Fitting a nanobody to an acidic edge of a helix-turn-helix domain-containing protein

How do you grip a surface where greasy side chains sit right beside carboxylates? Burying the first is favorable, but taking water from the second is costly unless new polar partners replace it. That was the problem on this helix-turn-helix domain-containing protein from Enterobacterales. None of these nanobodies was made or assayed, so every structure and binding effect is a prediction.

The target was: MKVSTQNLTNKDDIRLIRDFISQNRGGKEVIARILEAYGFTTRITLCKQLGVSQSTMANRYARDTFPADWVIVCHLETGVSLIWLSTGVGSKFVDGRDDQSVHLKRIDITNGNLTPQNDALVDISTIPEGLHSPFILTSDKTTYLADSYDGELVDGLWFIEIDGIASVRELYRFPARRVRIENGKASFECQLDDIKILGKIISQTIFF

The starting nanobody was: EVQLVESGGGLVQAGGSLRLSCVASGIISSIDNMAWYRQPPGNERDWVATILKGSTTYADSVKGRFTVSRDNAKNTLYLQMNSLEPEDTATYYCWDIYRSIWGQGTLVTVSS

Modelled complex:
Amino acid sequence: MKVSTQNLTNKDDIRLIRDFISQNRGGKEVIARILEAYGFTTRITLCKQLGVSQSTMANRYARDTFPADWVIVCHLETGVSLIWLSTGVGSKFVDGRDDQSVHLKRIDITNGNLTPQNDALVDISTIPEGLHSPFILTSDKTTYLADSYDGELVDGLWFIEIDGIASVRELYRFPARRVRIENGKASFECQLDDIKILGKIISQTIFF
Amino acid sequence: EVQLVESGGGLVQAGGSLRLSCVASGIISSIDNMAWYRQPPGNERDWVATILKGSTTYADSVKGRFTVSRDNAKNTLYLQMNSLEPEDTATYYCWDIYRSIWGQGTLVTVSS
């Protein structure tokens, strides 16, 4: 995309918004976009959301006046773009908004102990399709995307617990229910029944 | 810090027995999750046995001849080695699974 042919700056967007506001019209179209932003089908539901009377809604709708106050509240509650709400132009969301992000549970491993943390806000594009119940796991300087798992153990990286001590380890399954565990500088074997599988590791980010 | 010191190595004739000790010191509260390794002369370290709180696991080459045990009151891990063969000649190390800490090793020589 060429900058000169599709260059809509904040100045151009702001000018467009000022034009719609100064006309003090187009309120019906704005209310329709507010309904779409909340996912509502009726103005009655919107009244409840905004805390306004049905008569107030009906009067503003009939007069077609621009509802700047409702645009502000809708933006703050939904994250939908002020420009789009006001004008219908551009994207409903800017980069990094909730439509492109999800909240995942986050767990920290410190000295083998698990500590729940505040949810992580994660870009949905970094989460593969087909996961059952993904969560974020942090250990030292590594962040993992993990998924809950109730299938068979295959070779790979796993979130496990041995004797009450949690870790992320690379596992290899051998006959007779044996498992080889890689532990940085060495590998050892134990019985599959010695291991509690807490999740499968899907991806990792390492800071050096 | 955890420190591990192995002892009990020495010279023994084939068919003989030795008992190795590994004493853990520092802030370790138990020796529940440990392993034994050995390094034959001129070769890489090989896993020998794992002891976890609920189980022990042995390499096929030592199964039935070696036994791991522990004394938590003394923070000491033991490796009982019976029916020793010349191929068991190696420096034996204990290893802390979670802290990835090695001892200094104790030499076992099995003569034919």

I'll number each chain sequentially, without an antibody scheme. In the binder's CDR1, D32 and N33 faced target D163. CDR2 lay along the target strand carrying F188, E189 and C190 and reached the helical D194. CDR3 covered target I162, I165, N183 and F188, while framework Y37 and W47 met the stretch from target A186 to E189. Each candidate was made from the incumbent, the best design so far, and compared with it.

We begin with T50K/K53R, in CDR2, where computed binding went down sharply. T50 had rested on target F188 and hydrogen-bonded to the E189 backbone, while K53 lay against target D163. The candidate had no reliable placement. Lysine may have been too long for threonine's role, but neither mutation was isolated.

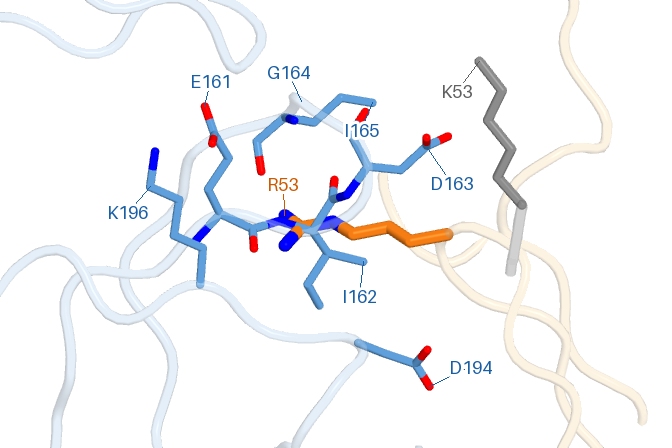
K53R overlaid on the incumbent's pose near target D163 and D194, with the old side chain gray, the new orange and the target blue. Dashes in these pictures mark polar contacts in a single prediction; a bond that most other predictions lack is treated as absent in the text.

D32N/W95I/I97V was predicted to impair binding severely. It removed a negative charge near target D163, but also shrank two CDR3 residues touching target F188. W95 had covered target N183 and A186 as well. With the new pose uncertain, I can't divide the blame.

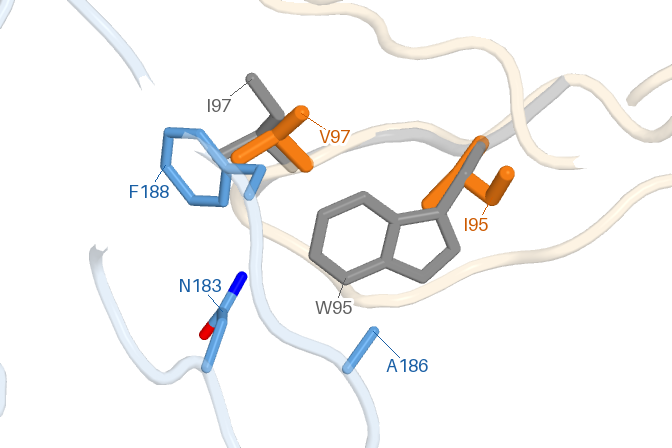
W95I and I97V overlaid on the incumbent's pose, with target N183, A186 and F188.

With T50M/L52F/S100V, computed binding fell steeply. L52 had nestled among target I162, C190 and D194, whereas S100 in CDR3 only grazed target N183. No dependable complex emerged. Perhaps the bulkier CDR2 residues crowded the strand, and methionine also lacked threonine's hydroxyl.

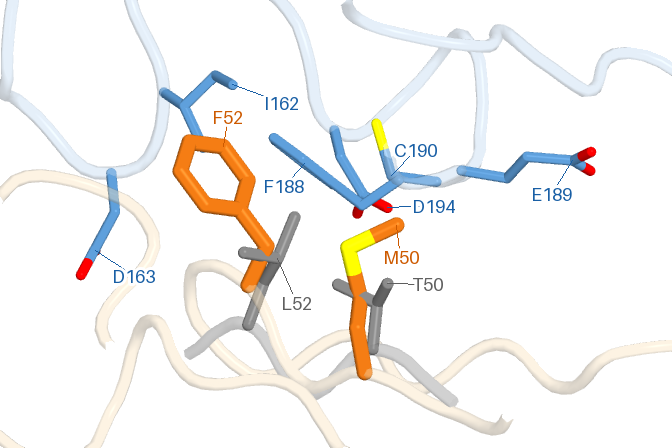
T50M and L52F superimposed on the incumbent's pose, with target I162, F188, C190 and D194.

The single CDR1 mutation D32K sent computed binding far down. D32 had sat close to target D163, so reversing its charge might have turned repulsion into attraction. Yet the candidate could not be placed with confidence, and the contacts don't explain why.

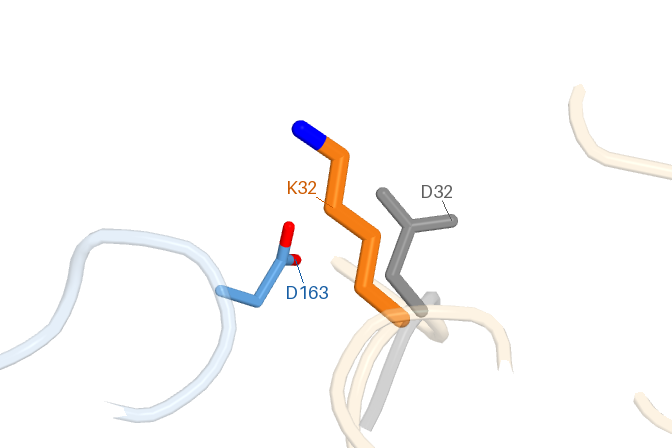
D32K overlaid on the incumbent's pose beside target D163.

N33R/K53R was predicted to impair binding greatly. Both original residues had touched target D163, N33 through a hydrogen bond. Arginine can pair well with aspartate, but two long side chains may have been hard to accommodate here. There was no trustworthy pose to check that against.

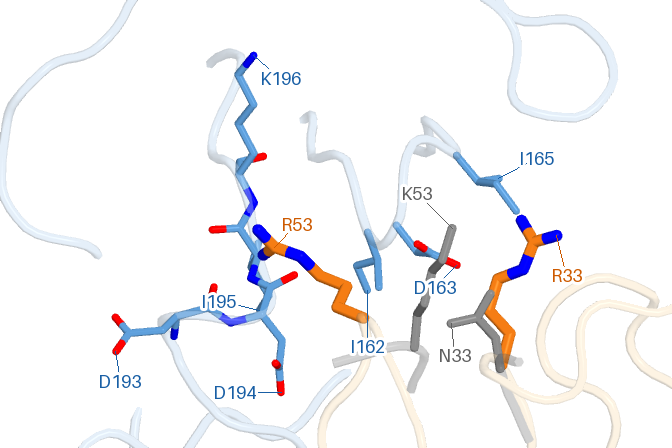
N33R and K53R laid onto the incumbent's pose near target I162, D163 and D194.

For D32N/W95Y, computed binding went down. Asparagine removed the charge facing target D163, and tyrosine kept an aromatic ring in CDR3. The smaller ring may have covered target N183, A186 and F188 less well, though the geometry was unresolved and either mutation could have been responsible.

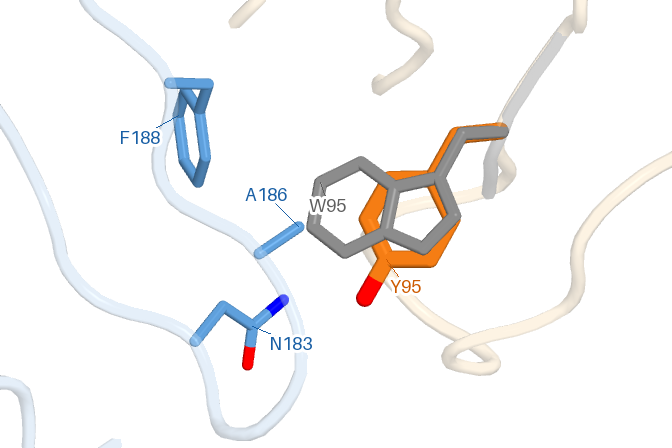
W95Y overlaid on the incumbent's pose, with target N183, A186 and F188.

Y58S/W95N/S100Y left computed binding about the same. N95 traded tryptophan's broad packing for a hydrogen bond to target N183, and Y100 settled against that residue too. Position 58 in CDR2 still only brushed target R178. Elsewhere, the I97 backbone gained a hydrogen bond to target R169, and T57 lost touch with target E189. Gains and losses plausibly cancelled, and the incumbent stayed.

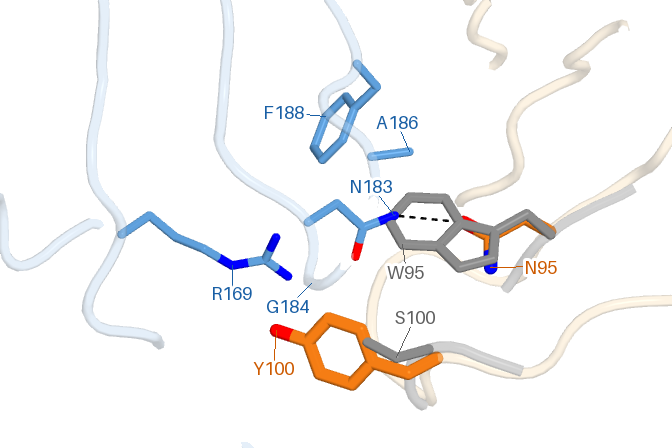
W95N and S100Y with target R169, N183, A186 and F188.

With S30G/S55N, computed binding was essentially unchanged. Position 30 in CDR1 had no lasting target contact before or after. In CDR2, asparagine preserved serine's hydrogen bond to target D194, suggesting that one neutral donor could stand in for another. Neither mutation was kept.

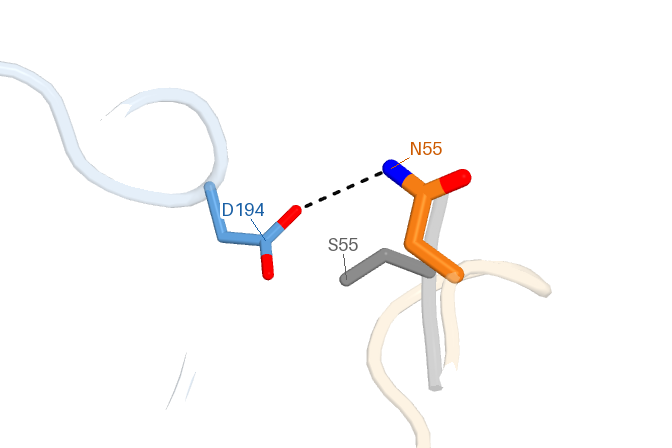
S55N beside target D194.

L52Q/S55N/Y98F brought a large drop in computed binding, and left no convincing pose. Glutamine put a polar amide where leucine had met target I162 and C190. In CDR3, phenylalanine lacked the hydroxyl for Y98's hydrogen bond to the target I162 backbone. Since S55N had just been tolerated, suspicion fell on the other two.

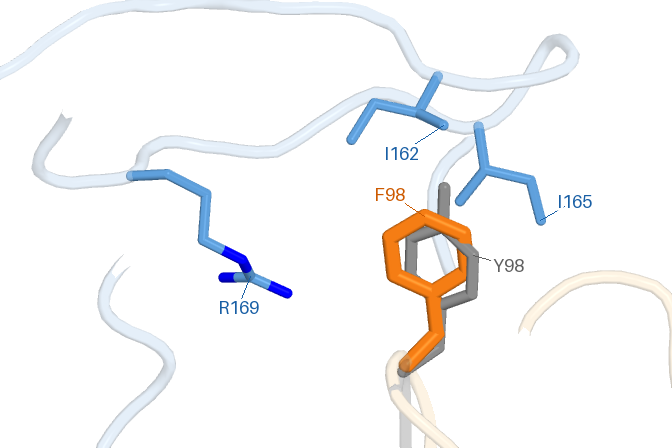
Y98F superimposed on the incumbent's pose, with target I162, I165 and R169.

T57D, alone in CDR2, was predicted to impair binding severely. Threonine had lain against target E189 and C190. Although the new contacts could not be established, a carboxylate so close to E189 would probably be repelled, and would be costly to strip of water.

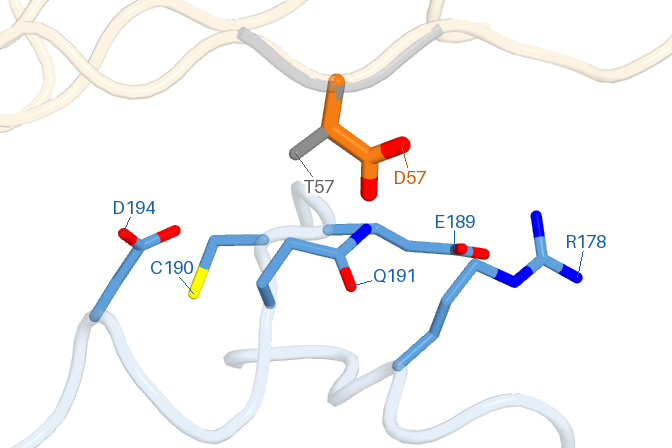
T57D overlaid on the incumbent's pose near target E189, C190 and Q191.

Computed binding also went far down with S55D. Serine had hydrogen-bonded to target D194, and the candidate had no settled pose. Recall that asparagine, almost the same shape as aspartate, had been tolerated. The likely trouble was replacing a donor with a negative charge facing another acid.

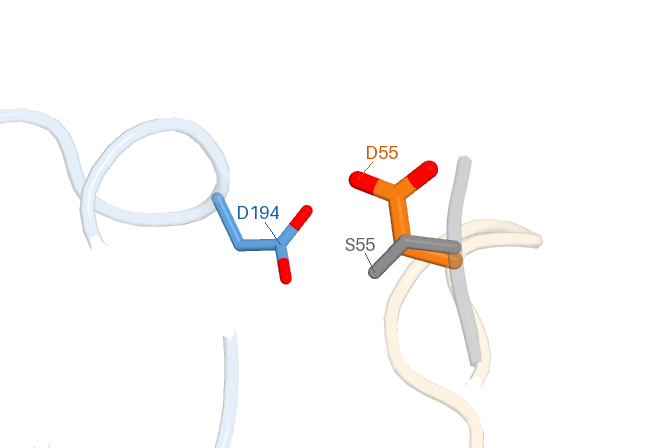
S55D laid onto the incumbent's pose beside target D194.

T50H/K53R/Y58Q, all in CDR2, lowered computed binding greatly, with no reliable complex to inspect. Y58 had only skimmed target R178, while T50 had fitted against target F188 and the E189 backbone. A ring there may have been too bulky, but K53R had also appeared in earlier losses. The starting design remained the incumbent.

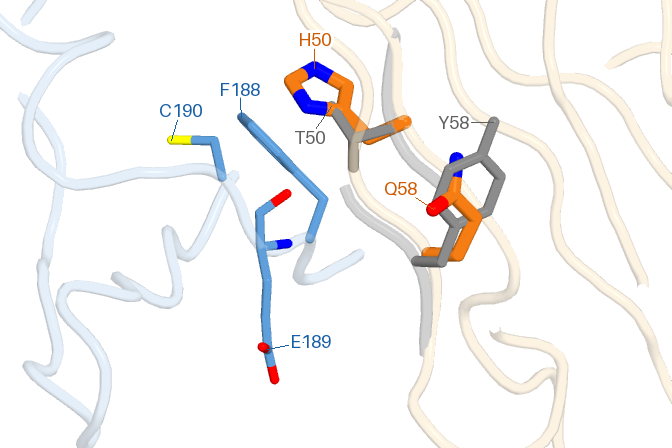
T50H and Y58Q overlaid on the incumbent's pose, with target F188, E189 and C190.

I97V/Y98T, in CDR3, was predicted to improve binding. V97 stayed on target F188, while its backbone hydrogen bond switched from target N183 to R169. T98 gave up tyrosine's bond to the target I162 backbone and packed against both I162 and I165. Compact, branched side chains may have seated the loop better on this nonpolar patch. Both mutations were carried forward.

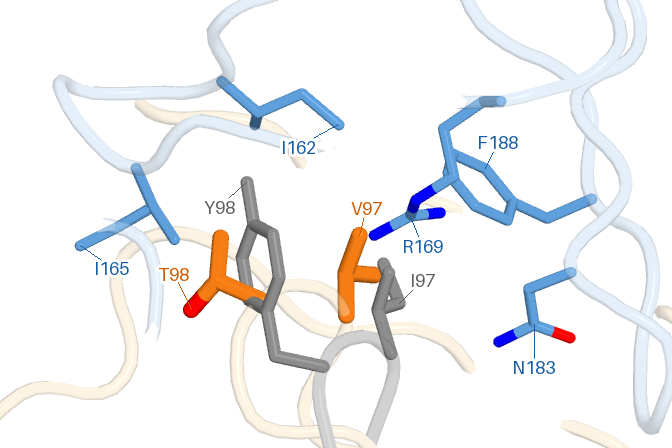
I97V and Y98T with target I162, I165, R169, N183 and F188.

With D32K/N33S/G54K, computed binding went up, and all three joined the incumbent. K32 lay against target D163, ending the like-charge pairing, while S33 lost asparagine's hydrogen bond and only brushed target I162 and D163. In CDR2, where glycine had made no steady contact, K54 touched target D193 and D194, hydrogen-bonding to the D193 backbone and, through its own backbone, to D194.

The neighbors changed too. K53 lost its packing and salt bridge with target D163, the K53 and S55 backbones gained hydrogen bonds to target D194, and S55 reached target Q191. Since D32K alone had sharply lowered computed binding, its effect presumably depended on the surrounding mutations, or was outweighed by them.

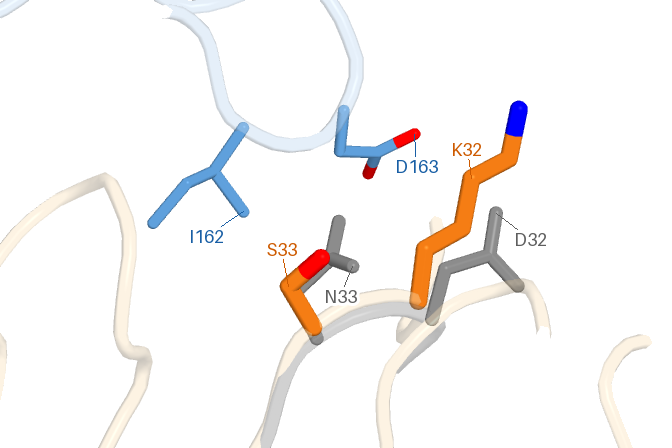
D32K and N33S with target I162 and D163.

L52M, in CDR2, raised computed binding and was kept. In the incumbent, leucine had been touching target C190 and D194 but no longer I162. Methionine reached all three, and the S33 backbone gained a hydrogen bond to target D163. A flexible, unbranched, nonpolar chain apparently suited this space.

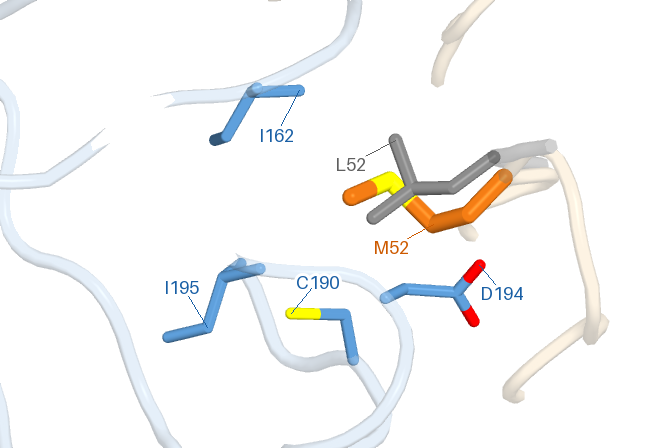
L52M among target I162, C190, D194 and I195.

T50R/T98D/S100E was predicted to impair binding drastically, and the incumbent stood. Arginine replaced the small threonine on target F188, aspartate replaced the one on target I162 and I165, and glutamate went where serine had grazed target N183. No credible pose resulted. Charges against nonpolar surface were a plausible cause, though none was examined alone.

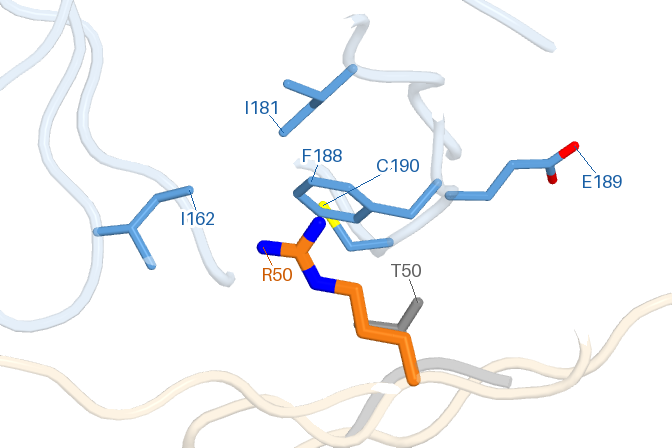
T50R overlaid on the incumbent's pose near target F188, E189 and C190.

The best design overall therefore carried D32K/N33S/L52M/G54K/I97V/Y98T. Its computed binding was far better than the start's, and its interface was modelled with confidence.

Its sequence was: EVQLVESGGGLVQAGGSLRLSCVASGIISSIKSMAWYRQPPGNERDWVATIMKKSTTYADSVKGRFTVSRDNAKNTLYLQMNSLEPEDTATYYCWDVTRSIWGQGTLVTVSS

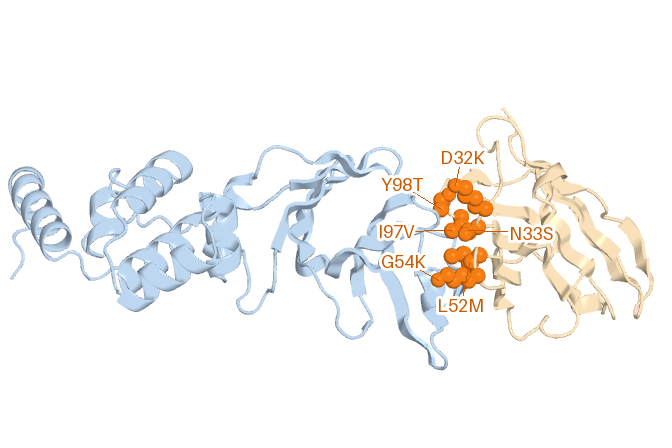
The whole final complex, with the target pale blue, the binder pale orange and side chains changed from the start as orange spheres.

So what did this target want? On its nonpolar patch, the predictions favored methionine at binder position 52, against target I162 and C190, and the compact pair V97 and T98, covering target F188, I162 and I165. Along the target stretch from A186 to C190, they retained the binder's aromatic Y37, W47 and W95 and its small T50 and T57, although W95 was replaceable in one combination.

At the acidic rim, the predictions favored a neutral donor at binder position 55 and CDR2 backbone hydrogen bonds to target D194, with K32, S33 and K54 as a group facing target D163, D193 and D194. They argued most directly against aspartate at binder positions 55 and 57. Larger residues at 50 and arginine at 53 were also suspect, though only ever tried alongside other mutations. And positive charge alone was not enough: added lysines accompanied better computed binding only when packing and hydrogen bonds came with them.